# Nanobody changes against a winged helix DNA-binding protein from Erythrobacteraceae

Target: MNASMVPDLPADREALLATARAIYRNRRLRDDLFGADGTFGEPAWDLLLDLYRASHDRKQVSVTAACAASAVPVTTALRWLGQLERQGLVVRLADPTDRRRMLVSLTPRAIELMETYLAQVVGMREL

Starting nanobody, numbered sequentially along the chain: QVQLQESGGGLVQAGGSLRLSCAASGNIGGILAAGWYRQAPGKERELVAGILWNGITAYADSVKGRFTISRDNAKNTVYLQMNSLKPEDTAVYYCAVTSYDRDDGGALPEYWGQGTQVTVSS

In silico complex, binder last:
Amino acid sequence: MNASMVPDLPADREALLATARAIYRNRRLRDDLFGADGTFGEPAWDLLLDLYRASHDRKQVSVTAACAASAVPVTTALRWLGQLERQGLVVRLADPTDRRRMLVSLTPRAIELMETYLAQVVGMREL
Amino acid sequence: QVQLQESGGGLVQAGGSLRLSCAASGNIGGILAAGWYRQAPGKERELVAGILWNGITAYADSVKGRFTISRDNAKNTVYLQMNSLKPEDTAVYYCAVTSYDRDDGGALPEYWGQGTQVTVSS
Repeated sequence: MNASMVPDLPADREALLATARAIYRNRRLRDDLFGADGTFGEPAWDLLLDLYRASHDRKQVSVTAACAASAVPVTTALRWLGQLERQGLVVRLADPTDRRRMLVSLTPRAIELMETYLAQVVGMREL
Repeated sequence: QVQLQESGGGLVQAGGSLRLSCAASGNIGGILAAGWYRQAPGKERELVAGILWNGITAYADSVKGRFTISRDNAKNTVYLQMNSLKPEDTAVYYCAVTSYDRDDGGALPEYWGQGTQVTVSS
């Protein structure tokens, strides 16, 4: 009685452990793809995820919207956007007269890396 | 060495149209982002229209519905179609481009044209 979607309580411990191991490995893959040298953090990841969603929906994203998605102060979000841009993961097109009108999107390289990661996550769910 | 050459500016009556062109010379490798900026006397340079590699565009509120940015990737050329021109559109218009090979980051484009004057008479 330990392999069903409605487990006896608690859930199957071996399945829980396997899931934890998969999450750990997926985090290492994320770090290898996006931040192997330690400059990558959760706000940068939140920005990448939000920009990926927006790219799929073909929506423009302003700096204000991107900062709100990351749940950190604007100055912190701008530093992470700058870092992602220096890594070739984000492109910006700014209006000097209105910083809120800056256009932000993933680069083609970033989309490739994101989809490499996401495909592994989808594969984990299907196993 | 990449250079941008604008053309198509000039004098036009209010209500008229102009089409600006911006040709990139040199080995640019491809356009990641392009924009048209303008600067009127006594004002700061502002983004008028932008286009990204994936086709997403944005416009200043003052030009929405009147201006259209487009590109021809085969020619490495960016266009601004300006319709229903108004005297307040009078400015120097600058083309600006960021290539796929940019390595220094930044919110503003990598390469800038010299500018072309657009004057709209009433």

All structures and binding changes here are computed by a prediction model, and none is measured.

## Trial 1: L108T

The starting design is the first reference, meaning the best design so far. Its CDR3 residue Leu108 rests against the target's Ala94 and Pro96. When L108T is applied, predicted binding should stay about the same, and the reference stands.

Thr108 hydrogen-bonds to the target's Glu85, while the binder's Ala107 loses its backbone bond to the target's Ala94. The gain and loss may roughly cancel.

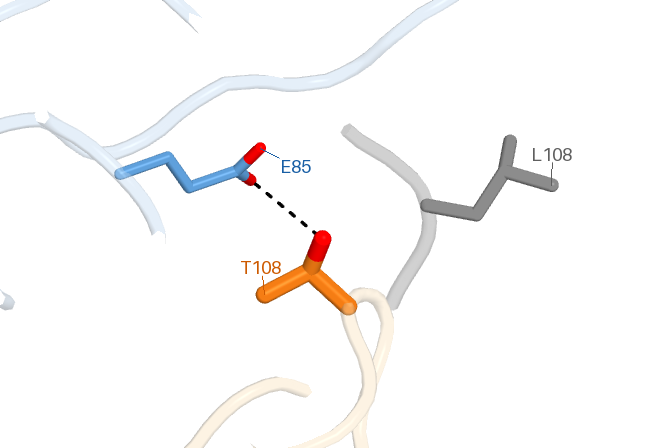
L108T near the target's Glu85, with the old binder laid onto the new pose, the old side chain gray, the new one orange and the target blue. Here and below, any dashes link polar atoms that lie close in one sampled model; a bond that most other predictions lack is treated as absent in the text.

## Trial 2: I56R

Ile56 in CDR2 lies against the target's Arg58 and Gln60. The modeled complex suggests that I56R greatly loosens binding, so it is dropped.

No reliable pose emerges. A positive charge beside the target's Arg58 and Lys59 is plausibly repelled.

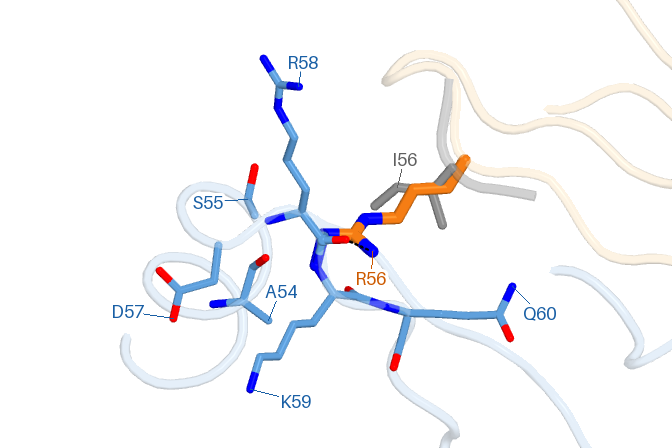
I56R with the target's Arg58, Lys59 and Gln60.

## Trial 3: L52F

Leu52 in CDR2 contacts the target's Leu103. After L52F, the binder is predicted to hold the target more tightly, and this becomes the reference.

Phe52 spans the target's Val91, Leu93, Leu103, Val104 and Ser105, and its ring probably covers this largely hydrophobic strand surface better. The binder also resettles: its Glu44 gains a salt bridge to the target's Arg99, and its Tyr37 loses a hydrogen bond to the backbone of the target's Ala94.

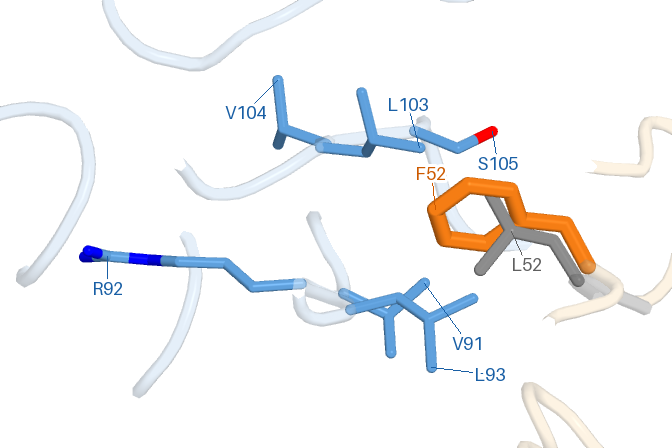
L52F with the target's Val91, Leu93, Leu103 and Ser105.

## Trial 4: W53F, G55Y, G106D

In CDR2, Trp53 hydrogen-bonds to the target's Leu106 backbone and contacts its Thr107, Pro108 and Ile111, while Gly55 grazes its Arg58. Gly106 in CDR3 skims the target's Arg86 to Gly88. Given these changes, the binder is predicted to bind worse, so none is kept.

Phe53 retains the packing but lacks the indole NH for the hydrogen bond, one possible cause. Tyr55 and Asp106 find little to touch.

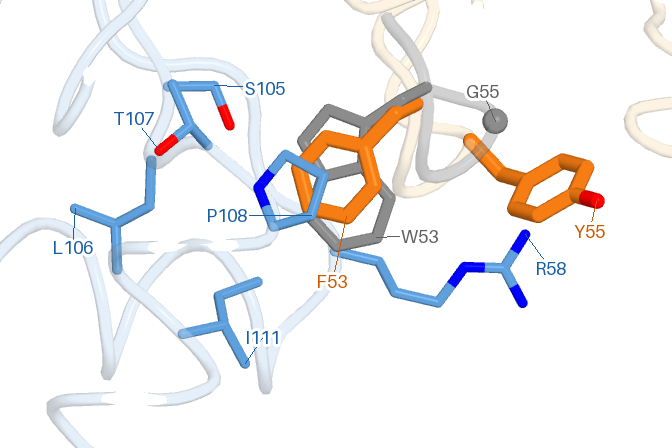
W53F and G55Y with the target's Arg58, Leu106, Pro108 and Ile111.

## Trial 5: L32Q, G55F, Y59N

Leu32 in CDR1 touches the target's Val91, Thr107 and Pro108. Gly55 lightly meets the target's Arg58, and CDR2's Tyr59 its Pro96 and Thr97. With these changes, predicted binding falls sharply, and the reference stays.

Gln32 loses the target's Pro108, while Phe55 and Asn59 remain peripheral. A polar amide may suit this nonpolar patch poorly, though its effect is not isolated.

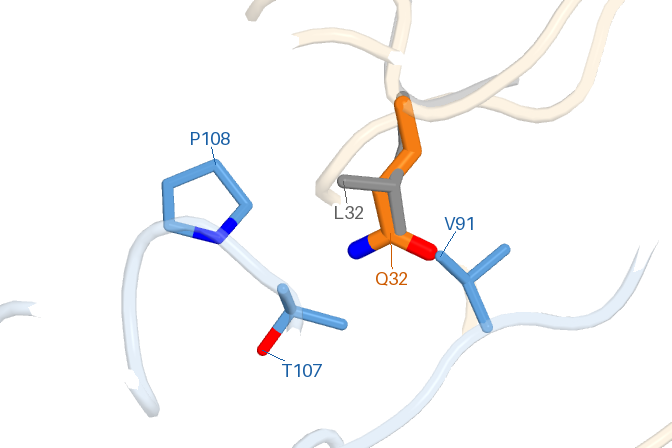
L32Q with the target's Val91, Thr107 and Pro108.

## Trial 6: F52V, N54Q, G55E

Phe52 covers the target's strands, the backbone of the binder's Asn54 bonds to the target's Arg58, and Gly55 sits beside that arginine. When all three change, modeled binding should weaken greatly, so the set is discarded.

The model cannot place the binder with confidence. Valine is probably too short to replace the ring, but either neighboring change could contribute.

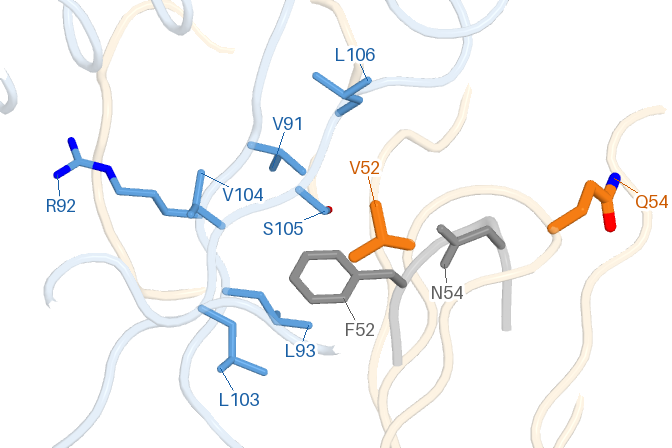
F52V and N54Q with the target's Val91, Leu93, Leu103 and Ser105.

## Trial 7: F52L, Y59N, G105H

Phe52 is centered on the target's strands. Tyr59 brushes the target's Pro96 and Thr97, and CDR3's Gly105 its Arg86 and Arg109. The modeled complex suggests that these changes loosen binding, and they are not retained.

Leu52 reaches only the target's Leu93, and Asn59 and His105 add little. The smaller footprint fits the earlier preference for phenylalanine.

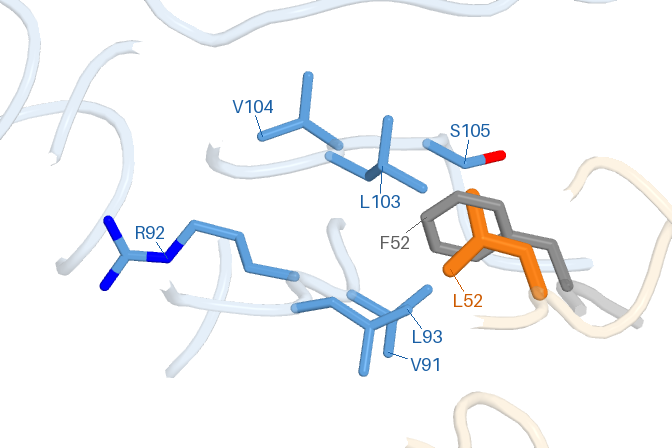
F52L with the target's Val91, Leu93 and Leu103.

## Trial 8: L32E, F52H, I56M

Leu32 and Phe52 share the target's Val91, while Ile56 leans on its Arg58 and Gln60. After these changes, the predicted hold is far looser, and the reference remains.

There is no dependable pose to inspect. Glutamate and histidine bring polarity to hydrophobic contacts, a plausible cost that cannot be separated from that of Met56.

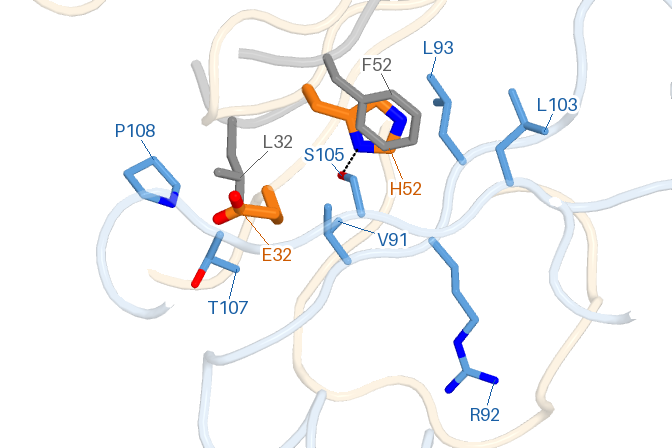
F52H and L32E with the target's Val91, Leu93, Leu103 and Pro108.

## Trial 9: L32Y, Y100D, A107P

Leu32 and CDR3's Tyr100 both contact the target's Pro108, and Ala107 shares a backbone hydrogen bond with its Arg86. Given these changes, the binder is expected to bind much worse, so they are dropped.

Tyr32 keeps leucine's partners, but Asp100 has no stable contact. Pro107, lacking a backbone NH, loses the bond and touches the target's Met102 instead. Either CDR3 loss could matter.

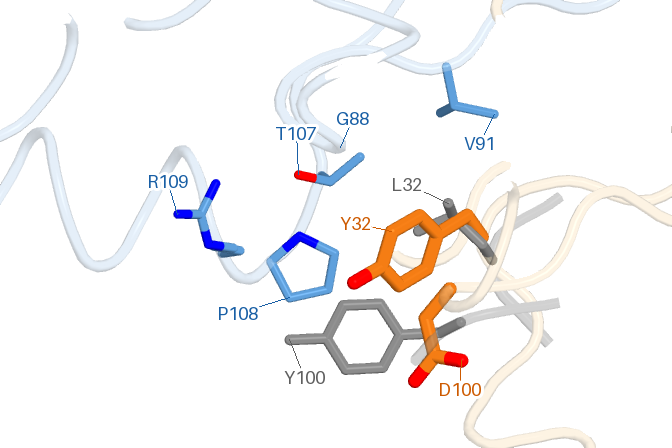
L32Y and Y100D with the target's Val91, Pro108 and Arg109.

## Trial 10: I56T, Y100H, A107G

Ile56 contacts the target's Arg58 and Gln60, Tyr100 its Pro108, and Ala107 its Arg86 backbone. If these changes are applied, predicted binding goes down, and the reference stands.

Thr56 trades packing for a hydrogen bond to the target's Gln60. His100 disengages and Gly107 loses the backbone bond, so the new polar contact apparently falls short of compensating.

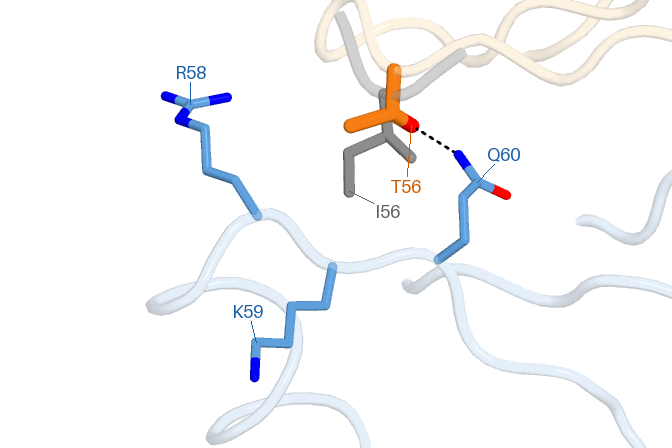
I56T with the target's Arg58, Lys59 and Gln60.

## Trial 11: L32Y, W53T, A58L

Leu32 and Trp53 flank the target's Thr107 and Pro108, and CDR2's Ala58 touches its Pro96. When these changes are applied, predicted binding should weaken markedly, so none carries forward.

The pose becomes uncertain. Removing tryptophan's broad ring is a likely cost, though the larger residues at binder positions 32 and 58 may also interfere.

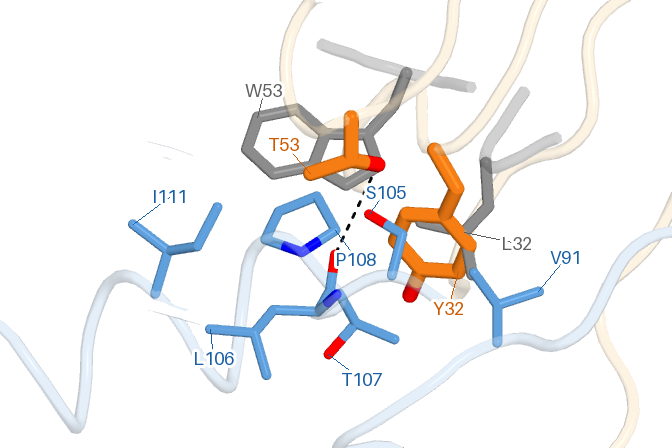
L32Y and W53T with the target's Val91, Leu106, Pro108 and Ile111.

## Trial 12: G50L

Gly50 in CDR2 only just meets the target's Leu93. The modeled complex suggests that G50L loosens binding severely, and glycine stays.

No convincing pose is found. There is probably too little room for a side chain against the target's strand.

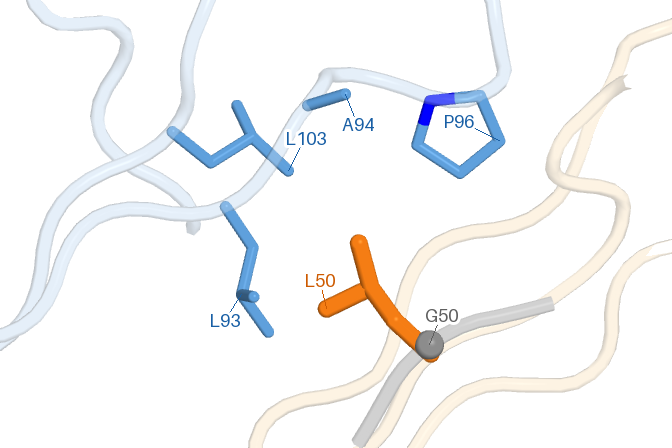
G50L with the target's Leu93, Ala94, Pro96 and Leu103.

## Trial 13: I56Y, Y59M, Y100V

Ile56 sits against the target's Arg58 and Gln60, Tyr59 near its Pro96 and Thr97, and Tyr100 against its Pro108. After these changes, the binder is predicted to hold on far more loosely, and the set is dropped.

Tyr56 and Met59 keep similar contacts, but Val100 disengages and the binder's Thr57 loses its backbone bond to the target's Gln60. Both losses may contribute.

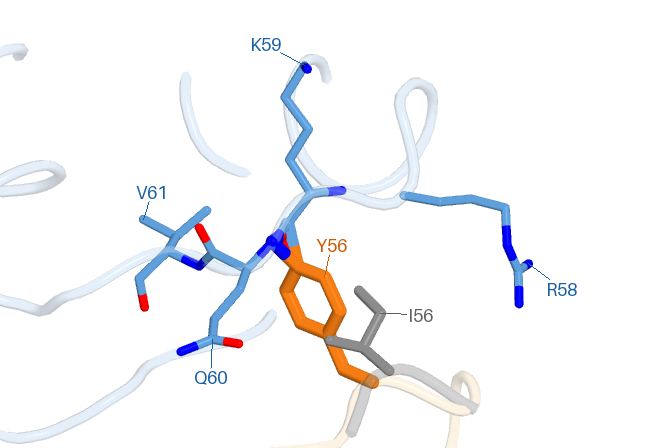
I56Y with the target's Arg58, Gln60 and Val61.

## Trial 14: A58D

The binder's Ala58 rests on the target's Pro96. Given A58D, the binder is expected to bind about as well, so the reference is unchanged.

Asp58 forms a salt bridge with the target's Arg101 and touches its Gln60 and Leu103. The binder moves, however, and its Glu44 loses the bridge to the target's Arg99. One charge pair seems to replace another.

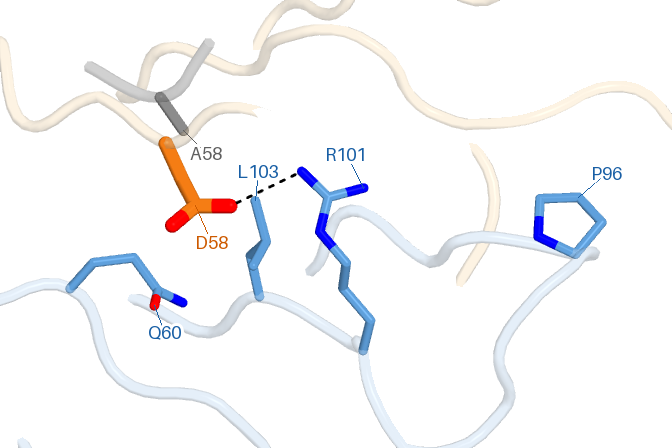
A58D with the target's Gln60, Pro96, Arg101 and Leu103.

## Trial 15: I51R, Y59F, G106Y

Ile51 in CDR2 grazes the target's Leu93, Tyr59 its Pro96 and Thr97, and Gly106 its Arg86 to Gly88. With these changes, predicted binding goes up, and all three enter the new reference.

Arg51 and Phe59 remain marginal contacts. Tyr106 lies against the target's Gln87 and Arg109, hydrogen-bonds to that arginine and pairs backbones with the target's Gly88. A ring with a polar tip plausibly suits this edge, but the trial cannot assign credit.

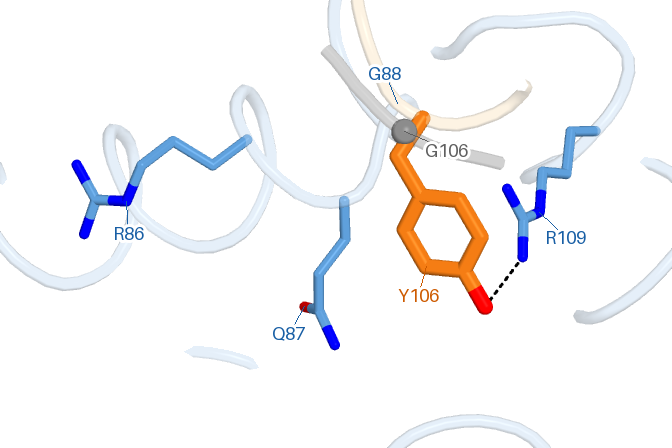
G106Y with the target's Gln87, Gly88 and Arg109.

## Trial 16: F59Y

Phe59 makes only glancing contact with the target's Pro96 and Thr97. When F59Y is applied, modeled binding should weaken, so phenylalanine stays.

Tyr59 touches the same residues, yet the binder's Tyr106 loses the target's Arg109. Phe59 therefore helps in this background, although its own contacts do not explain why.

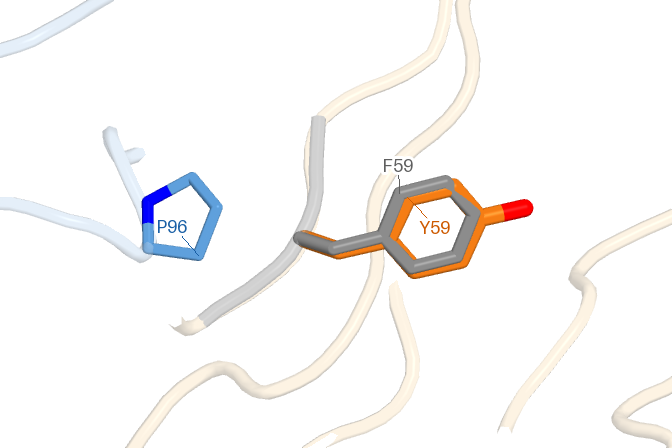
F59Y with the target's Pro96.

## Trial 17: A33T

Ala33 in CDR1 skims the target's Val91, Arg92 and Leu93. The modeled complex suggests that A33T greatly loosens binding, and it is not kept.

Thr33 presses against the target's Val91 and Leu93, but the binder's Thr98 and Leu108 lose that valine, and its Tyr106 loses the bond to the target's Arg109. The branched side chain may wedge CDR3 away.

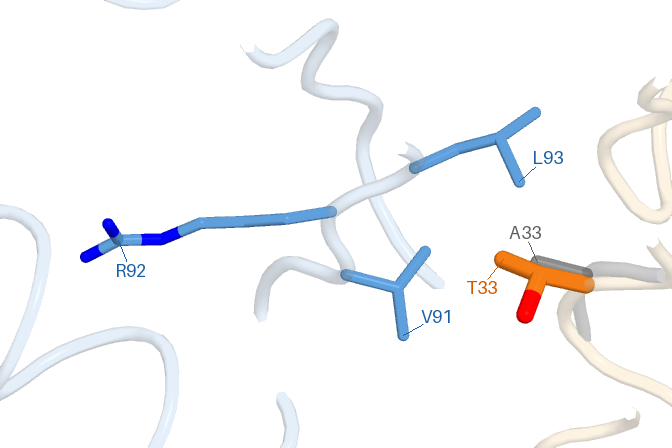
A33T with the target's Val91, Arg92 and Leu93.

## Trial 18: L32T, G50A, F59M

Leu32 contacts the target's Val91 and Pro108, Gly50 borders its Leu93, and Phe59 brushes its Pro96 and Thr97. After these changes, the predicted hold is much looser, and the reference stands.

No trustworthy pose results. Even a methyl group may crowd binder position 50, though the other changes could also be responsible.

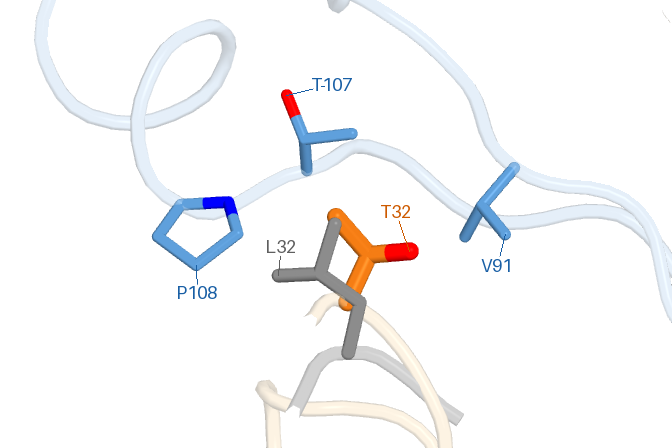
L32T with the target's Val91, Thr107 and Pro108.

## The final design

The best design comes from trial 15 and carries I51R, L52F, Y59F and G106Y. It has a confidently modeled interface and is predicted to bind far better than the start.

Final sequence: QVQLQESGGGLVQAGGSLRLSCAASGNIGGILAAGWYRQAPGKERELVAGRFWNGITAFADSVKGRFTISRDNAKNTVYLQMNSLKPEDTAVYYCAVTSYDRDDGYALPEYWGQGTQVTVSS

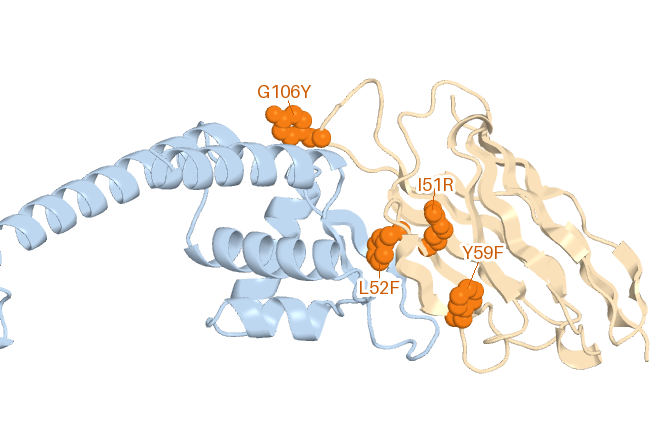
The whole final complex, with the target pale blue, the binder pale orange and side chains that differ from the start as orange spheres.

## What the predictions favor

The target's Val91, Leu93 and Leu103 favor a broad hydrophobic partner, best supplied here by the binder's Phe52. Beside it, the binder's Gly50 and Ala33 appear to need to stay small.

Around the target's Pro108, the predictions favor the binder's nonpolar Leu32, aromatic Tyr100 and Trp53, which also bonds to the target's Leu106 backbone. Every replacement of these fared worse, though always alongside other changes.

The target's Arg58 to Gln60 loop is held by backbone bonds from the binder's Asn54 and Thr57 and by packing from its Ile56, where arginine should be avoided. The binder's Tyr106 suits the target's Gln87, Gly88 and Arg109 edge, and Phe59 is preferred to tyrosine alongside it. The binder's Arg51 is never tested alone.

Avoid crowding the strand surface or making its partners polar. An added hydrogen bond or salt bridge brings no predicted gain in the trials where it displaces existing contacts.